Researcher: The target is the catalytic subunit of bacterial molybdopterin synthase: MKVRLVRGPIDVAEMRARALSPNDGAVSVFEGAVRAEGDPDPIVALEYSAYEEMAIREMEKIREEALGRFAASDVLLVHRLGRLEVGEVSVAVVVAAPHRDAAFAACRFAIDELKAKAPIWKKEIRRGGGGAWVEPVEGA

The starting design is a 67-residue minibinder: GAAAEIEAQAEALGLPPAYRAIWRRLGGRLSRAERRALFRLLRKVLRNYPDISEEEFERFLEAFVRQ

Folding the sequences together gives this model.
């Protein structure tokens, strides 16, 4: 599958290996990771949720548009759902292309569109009176 | 109050009557902060899916509320 929602760690090396073909001279990889935000009560984890059917459809549309607009050979999109701790990768985009300009451009386009359009959202978990707080979230 | 904000949000999203009823029912179960987050997410979703069906709209809101 070229676009996926997963509940375990994202295997970015596997994505890269699947994307690259003999005719490709470039690969671009974006990884989004959970950050420790907030002071003095920083985020310790995020919980990602999605309307999964619509999220997959949107990710497929983004992939098809990226392939249609740029001279990229392949675009892979994977988003992780569930509880992620600080440092864990929540999203990965891998683009293979003959040349670097297309690899960078398609990768940037895909991640920007995914964050703007996919119905994926997160709840922030912070250390507090019960060990963690859950805050309502905006889109991923 | 909460009822007034819920109606203002429905108006700002341009929701037809059946969709407003869904918004009142499911959005009304959320805290103010949660409902504001869902409102912002819905602006994105409705821009991308202006012809979203009532069933999909309801399932999307249910997925958010259930979390």
């Amino acid at each position: 599958m070229k676009v996926r929602l997963v509940r375990g760690p994202i295997d970015v090396a596997e994505m890269r290996a699947r994307a690259l073909s003999p005719n490709d001279g470039a690969v671009s990889v974006f990884e989004g990771a959970v950050r420790a935000e907030g002071d003095p009560d920083p985020i310790v984890a995020l919980e990602y949720s999605a309307y999964e059917e619509m999220a997959i459809r949107e990710m497929e549309k983004i992939r098809e548009e990226a392939l249609g607009r740029f001279a990229a050979s392949d675009v892979l999109l994977v988003h992780r759902l569930g509880r992620l701790e600080v440092g864990e990768v929540s999203v990965a985009v891998v683009v293979a292309a003959p040349h670097r300009d297309a690899a960078f451009a398609a990768c940037r386009f895909a991640i920007d569109e995914l964050k703007a359009k996919a119905p994926i959202w997160k709840k922030e978990i912070r250390r507090g009176g019960g060990g963690a707080w859950v805050e309502p979230v905006e889109g991923a | 109050g909460a009822a007034a904000e819920i109606e203002a949000q429905a108006e700002a999203l341009g929701l037809p009557p059946a969709y407003r009823a869904i918004w009142r029912r499911l959005g009304g179960r959320l805290s103010r902060a949660e409902r504001r987050a869902l409102f912002r997410l819905l602006r994105k979703v409705l821009r991308n899916y202006p012809d979203i069906s009532e069933e999909e709209f309801e399932r999307f809101l249910e997925a958010f509320v259930r979390q």

Where do they meet?

Modeller: Binder helices 3 and 4 cover target Tyr51, Met54 and Trp121, with salt bridges to target Arg57 and Glu138. Every structure and effect here comes from a computer's prediction of the interface, without measurement.

Researcher: What does p.Glu34Thr do in binder helix 3?

Modeller: It is expected to hurt. Glu34 rests against target Pro136, and with threonine the binder cannot be placed reliably. The shorter, branched side chain may fit that edge poorly.

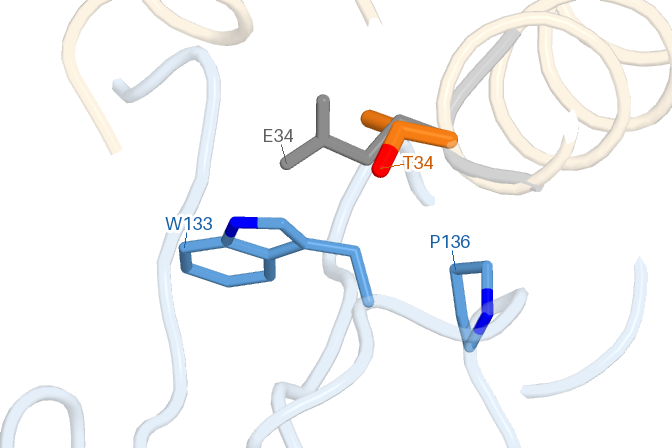
The p.Glu34Thr site, with the old side chain gray, the new one orange, and target Trp133 and Pro136 blue. Only one of the repeated predictions is pictured each time, with dashes for its possible hydrogen bonds; some don't hold up in repeat predictions, and the text doesn't count them.

Researcher: And p.Leu41Phe/p.Ala63Ser?

Modeller: This candidate comes out behind in the prediction. Binder Leu41 lies against target Trp121, which binder Ala63 only grazes. No dependable arrangement emerges afterward, and neither mutation can be blamed alone.

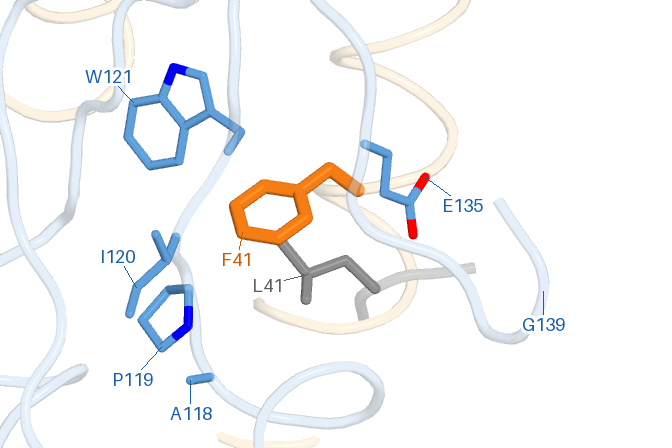
The p.Leu41Phe site near target Pro119, Ile120 and Trp121.

Researcher: What about p.Gln67Ser, at the binder's tail?

Modeller: It is computed to be strongly favorable and enters the working design. Serine gives up glutamine's packing against target Lys123 but keeps the backbone hydrogen bond there. It also hydrogen-bonds to target Trp121 while still touching it, so a short polar group probably suits this spot.

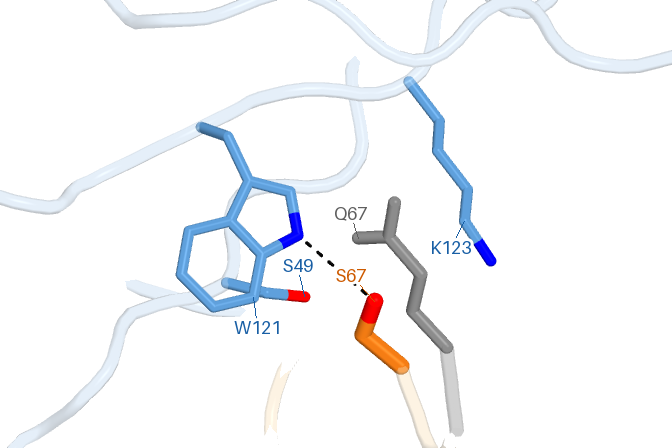
The p.Gln67Ser site with target Ser49, Trp121 and Lys123.

Researcher: How does p.Tyr49Asn/p.Glu56Asp fare?

Modeller: The pair is expected to help, and both carry forward. In the binder's loop, Asn49 stays against target Met54 but loses tyrosine's hydrogen bond to target Glu58. In helix 4, Asp56 keeps the salt bridge to target Arg57 and trades contact with Met54 for a hydrogen bond to target Tyr51. This candidate alone cannot divide the credit.

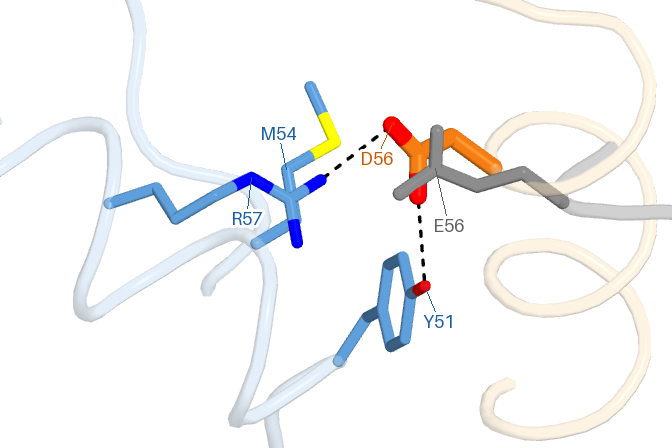
The p.Glu56Asp site with target Tyr51, Met54 and Arg57.

Researcher: What if only that helix position reverts, with p.Asp56Glu?

Modeller: The reversal is computed to be unfavorable, so aspartate stays. Glutamate still pairs with target Arg57 and regains target Met54, but the hydrogen bond to target Tyr51 disappears. With the charge identical, the shorter side chain seems better placed to serve both Arg57 and Tyr51, though contacts also shift elsewhere.

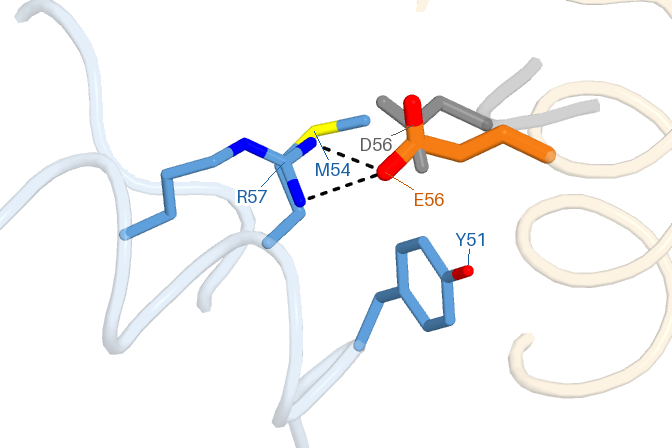
The p.Asp56Glu site with target Tyr51, Met54 and Arg57.

Researcher: What happens with p.Phe64Asn in helix 4?

Modeller: It comes out far behind in the prediction. Binder Phe64 nestles against target Trp121 and Trp133, and the candidate has no trustworthy placement. A small polar amide is probably a poor substitute for a ring beside these tryptophans.

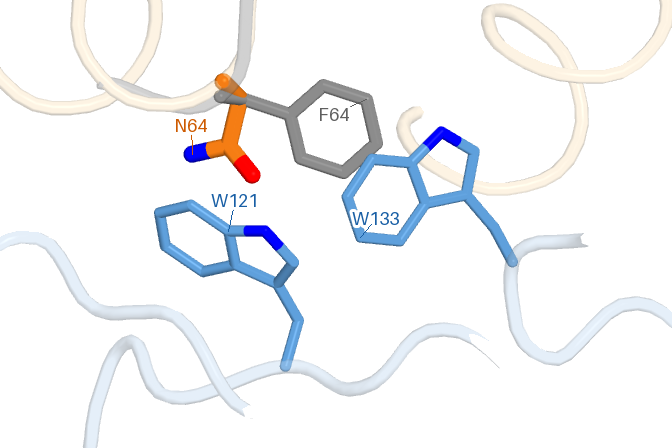
The p.Phe64Asn variant laid onto the earlier design's pose, with target Trp121 and Trp133.

Researcher: And p.Phe64Leu?

Modeller: That too is expected to hurt badly, again leaving the binder's position uncertain. Leucine is hydrophobic, so the target's tryptophans appear to need more than that, perhaps phenylalanine's size or flat aromatic face.

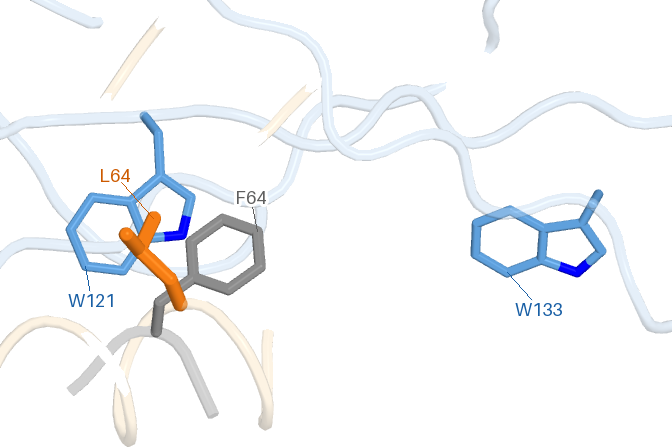
The p.Phe64Leu site beside target Trp121 and Trp133.

Researcher: What does p.Arg36Val do in helix 3?

Modeller: It is computed to be about neutral and is not kept. Neither side chain touches the target consistently, which may explain the indifference.

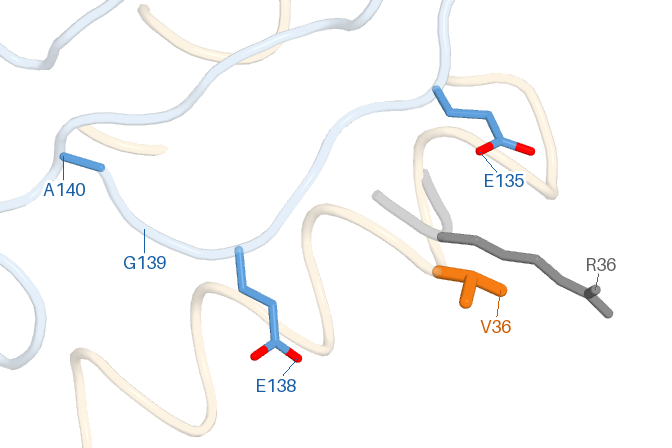
The p.Arg36Val site with target Glu135, Glu138, Gly139 and Ala140.

Researcher: How about p.Gln9Glu/p.Phe60Met?

Modeller: The prediction puts it roughly level, and the working design stands. Binder position 9, in helix 1, has no lasting target contact either way. In helix 4, Phe60 touches target Tyr51, Pro119 and Trp121, while methionine keeps only Tyr51. The contacts do not explain why that loss is tolerated.

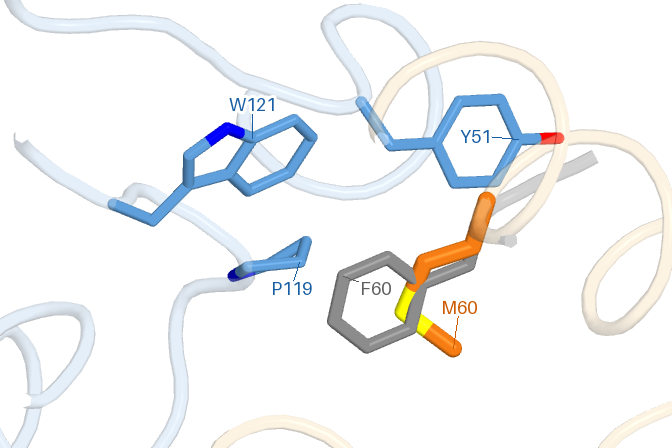
The p.Phe60Met site with target Tyr51, Pro119 and Trp121.

Researcher: What about p.Asn48Glu in helix 3?

Modeller: It is computed to be strongly unfavorable. Binder Asn48 hydrogen-bonds to the backbone of target Ala116 and leans on target Lys117. Glutamate touches both but loses the bond. An amide can donate a hydrogen to a backbone carbonyl and a carboxylate cannot, which is a likely reason.

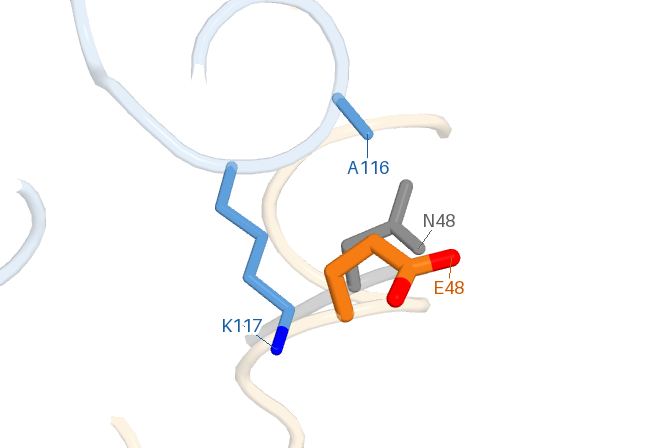
The p.Asn48Glu site beside target Ala116 and Lys117.

Researcher: And p.Phe60Trp?

Modeller: This mutation is expected to hurt. Tryptophan meets target Tyr51, Pro119 and Trp121 just as phenylalanine does, so the contacts give no clear cause. The larger ring may crowd the site.

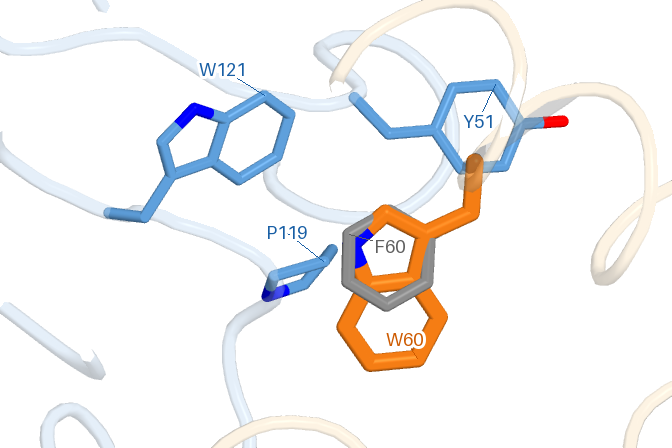
The p.Phe60Trp site with target Tyr51, Pro119 and Trp121.

Researcher: How does p.Arg36Asn/p.Ser67Met compare?

Modeller: It comes out far behind in the prediction. Binder position 36 still has no steady partner. Binder Met67 spreads across target Ser49, Trp121, Lys123 and Val137 but lacks serine's hydrogen bond to Trp121, and binder Asp56 now lies near the like-charged target Glu53. The tail mutation is the likelier cause, although it is not isolated.

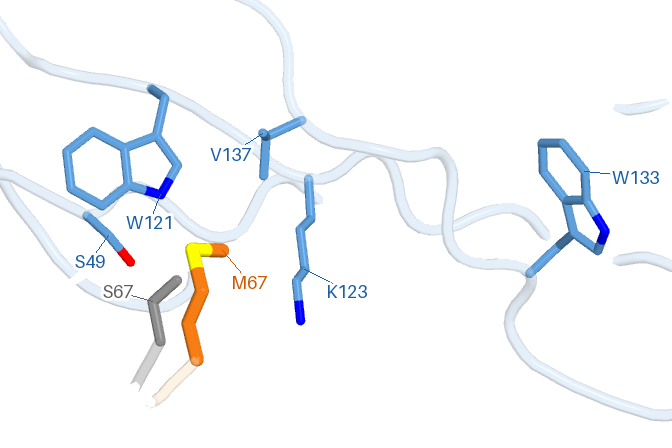
The p.Ser67Met site with target Ser49, Trp121, Lys123, Trp133 and Val137.

Researcher: What does p.Phe60Leu do?

Modeller: It comes out ahead in the prediction and joins the working design. Leucine holds target Tyr51 and Trp121 while releasing Pro119. Along helix 3, binder Glu34 and Ala37 gain contact with target Pro136, and binder Arg40 with target Glu138. Less bulk here may let that helix settle more closely.

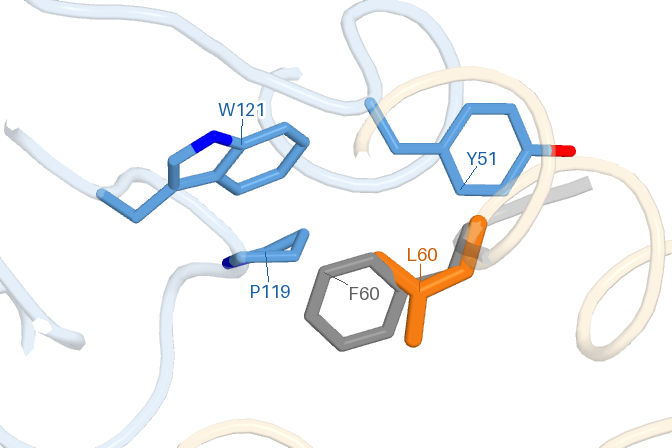
The p.Phe60Leu site with target Tyr51, Pro119 and Trp121.

Researcher: And p.Asn48Tyr/p.Leu60Val?

Modeller: Together they are expected to hurt greatly. Binder Tyr48 touches target Ala116 and Lys117 without asparagine's backbone hydrogen bond, and binder Val60 reaches target Tyr51 but no longer Trp121. Helix 3 also loses contacts with target Pro136 and Val137. Either mutation, or both, could be responsible.

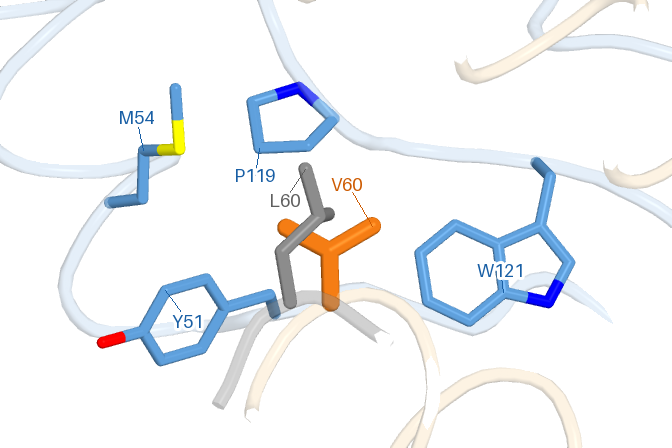
The p.Leu60Val site with target Tyr51, Met54, Pro119 and Trp121.

Researcher: What about p.Leu60Ile/p.Ala63Val, both in helix 4?

Modeller: This candidate is computed to be unfavorable. Binder Ile60 keeps target Tyr51 but exchanges Trp121 for Met54, while binder Val63 keeps Trp121 and loses Tyr51. Helix 3 sheds contacts too. Both new side chains branch near the backbone, which may fit this helix poorly, but their effects cannot be separated.

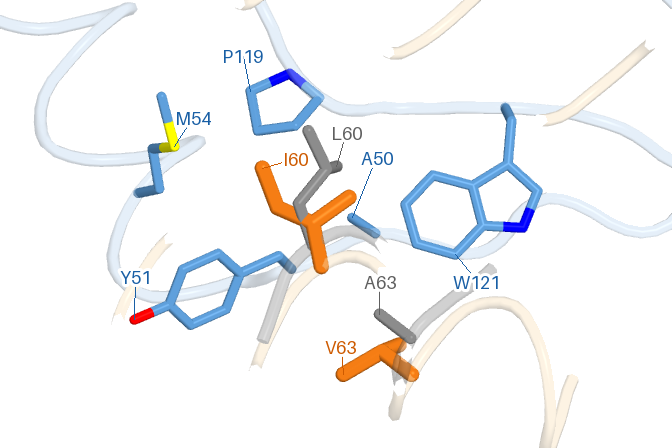
The p.Leu60Ile/p.Ala63Val sites with target Tyr51, Met54 and Trp121.

Researcher: How does p.Leu60Ala fare?

Modeller: The prediction leaves it far behind, with no reliable placement on the target. A methyl group is presumably too small to span target Tyr51 and Trp121 as leucine does.

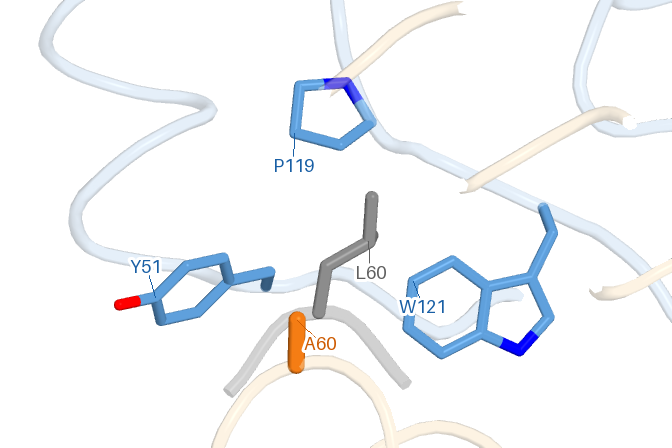
The p.Leu60Ala site with target Tyr51, Pro119 and Trp121.

Researcher: And p.Glu34Pro?

Modeller: It is expected to make little difference and is not adopted. Proline touches target Trp133 in place of Pro136, and binder Ala37 and Arg40 lose packing along target Pro136 to Glu138. Those edge contacts may be dispensable, which cautions against crediting them for binder Leu60's advantage.

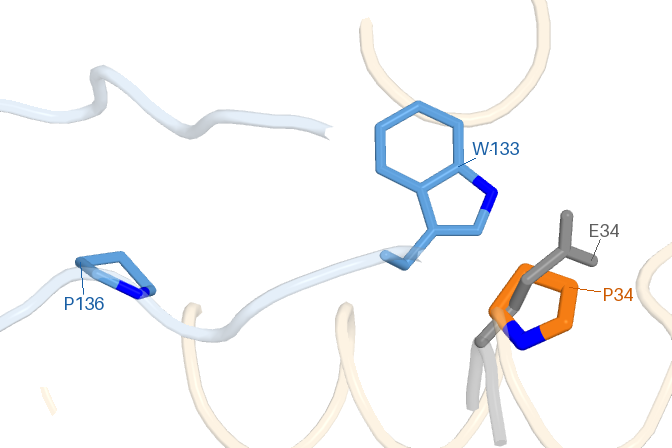
The p.Glu34Pro site with target Trp133 and Pro136.

Researcher: Which design is best overall?

Modeller: The one carrying p.Tyr49Asn/p.Glu56Asp/p.Phe60Leu/p.Gln67Ser, which comes out far ahead of the start and has a confidently predicted interface: GAAAEIEAQAEALGLPPAYRAIWRRLGGRLSRAERRALFRLLRKVLRNNPDISEEDFERLLEAFVRS

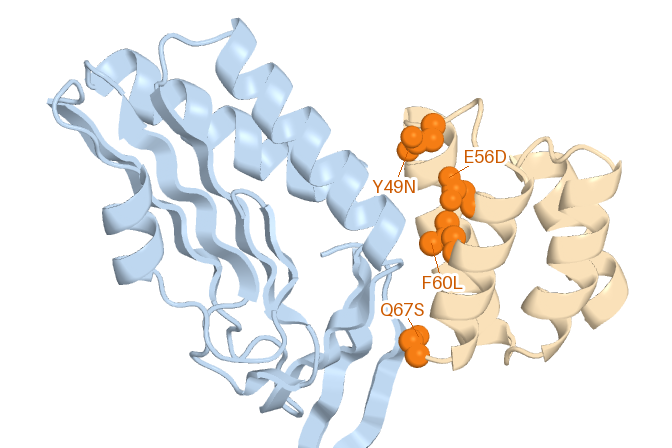
The whole final complex, with the target pale blue, the binder pale orange and side chains that differ from the start as orange spheres.

Researcher: What does this target want from a binder?

Modeller: The predictions favor closely fitted hydrophobic cover for target Tyr51 and Trp121, supplied by binder Leu41, Leu60, Ala63 and Phe64. Position 64 prefers its aromatic ring to leucine or asparagine. Position 60 does best with leucine, accepts phenylalanine and apparently methionine, and disfavors both tiny alanine and bulky tryptophan.

Around that core, they favor short polar side chains with specific partners: binder Asn48 for the backbone of target Ala116, binder Asp56 for target Tyr51 and Arg57, and binder Ser67 for target Trp121. They argue against longer replacements that sacrifice those hydrogen bonds, even when more of the target is touched. Threonine at binder position 34 is also disfavored, as, less certainly, is branching near the backbone at 60 and 63.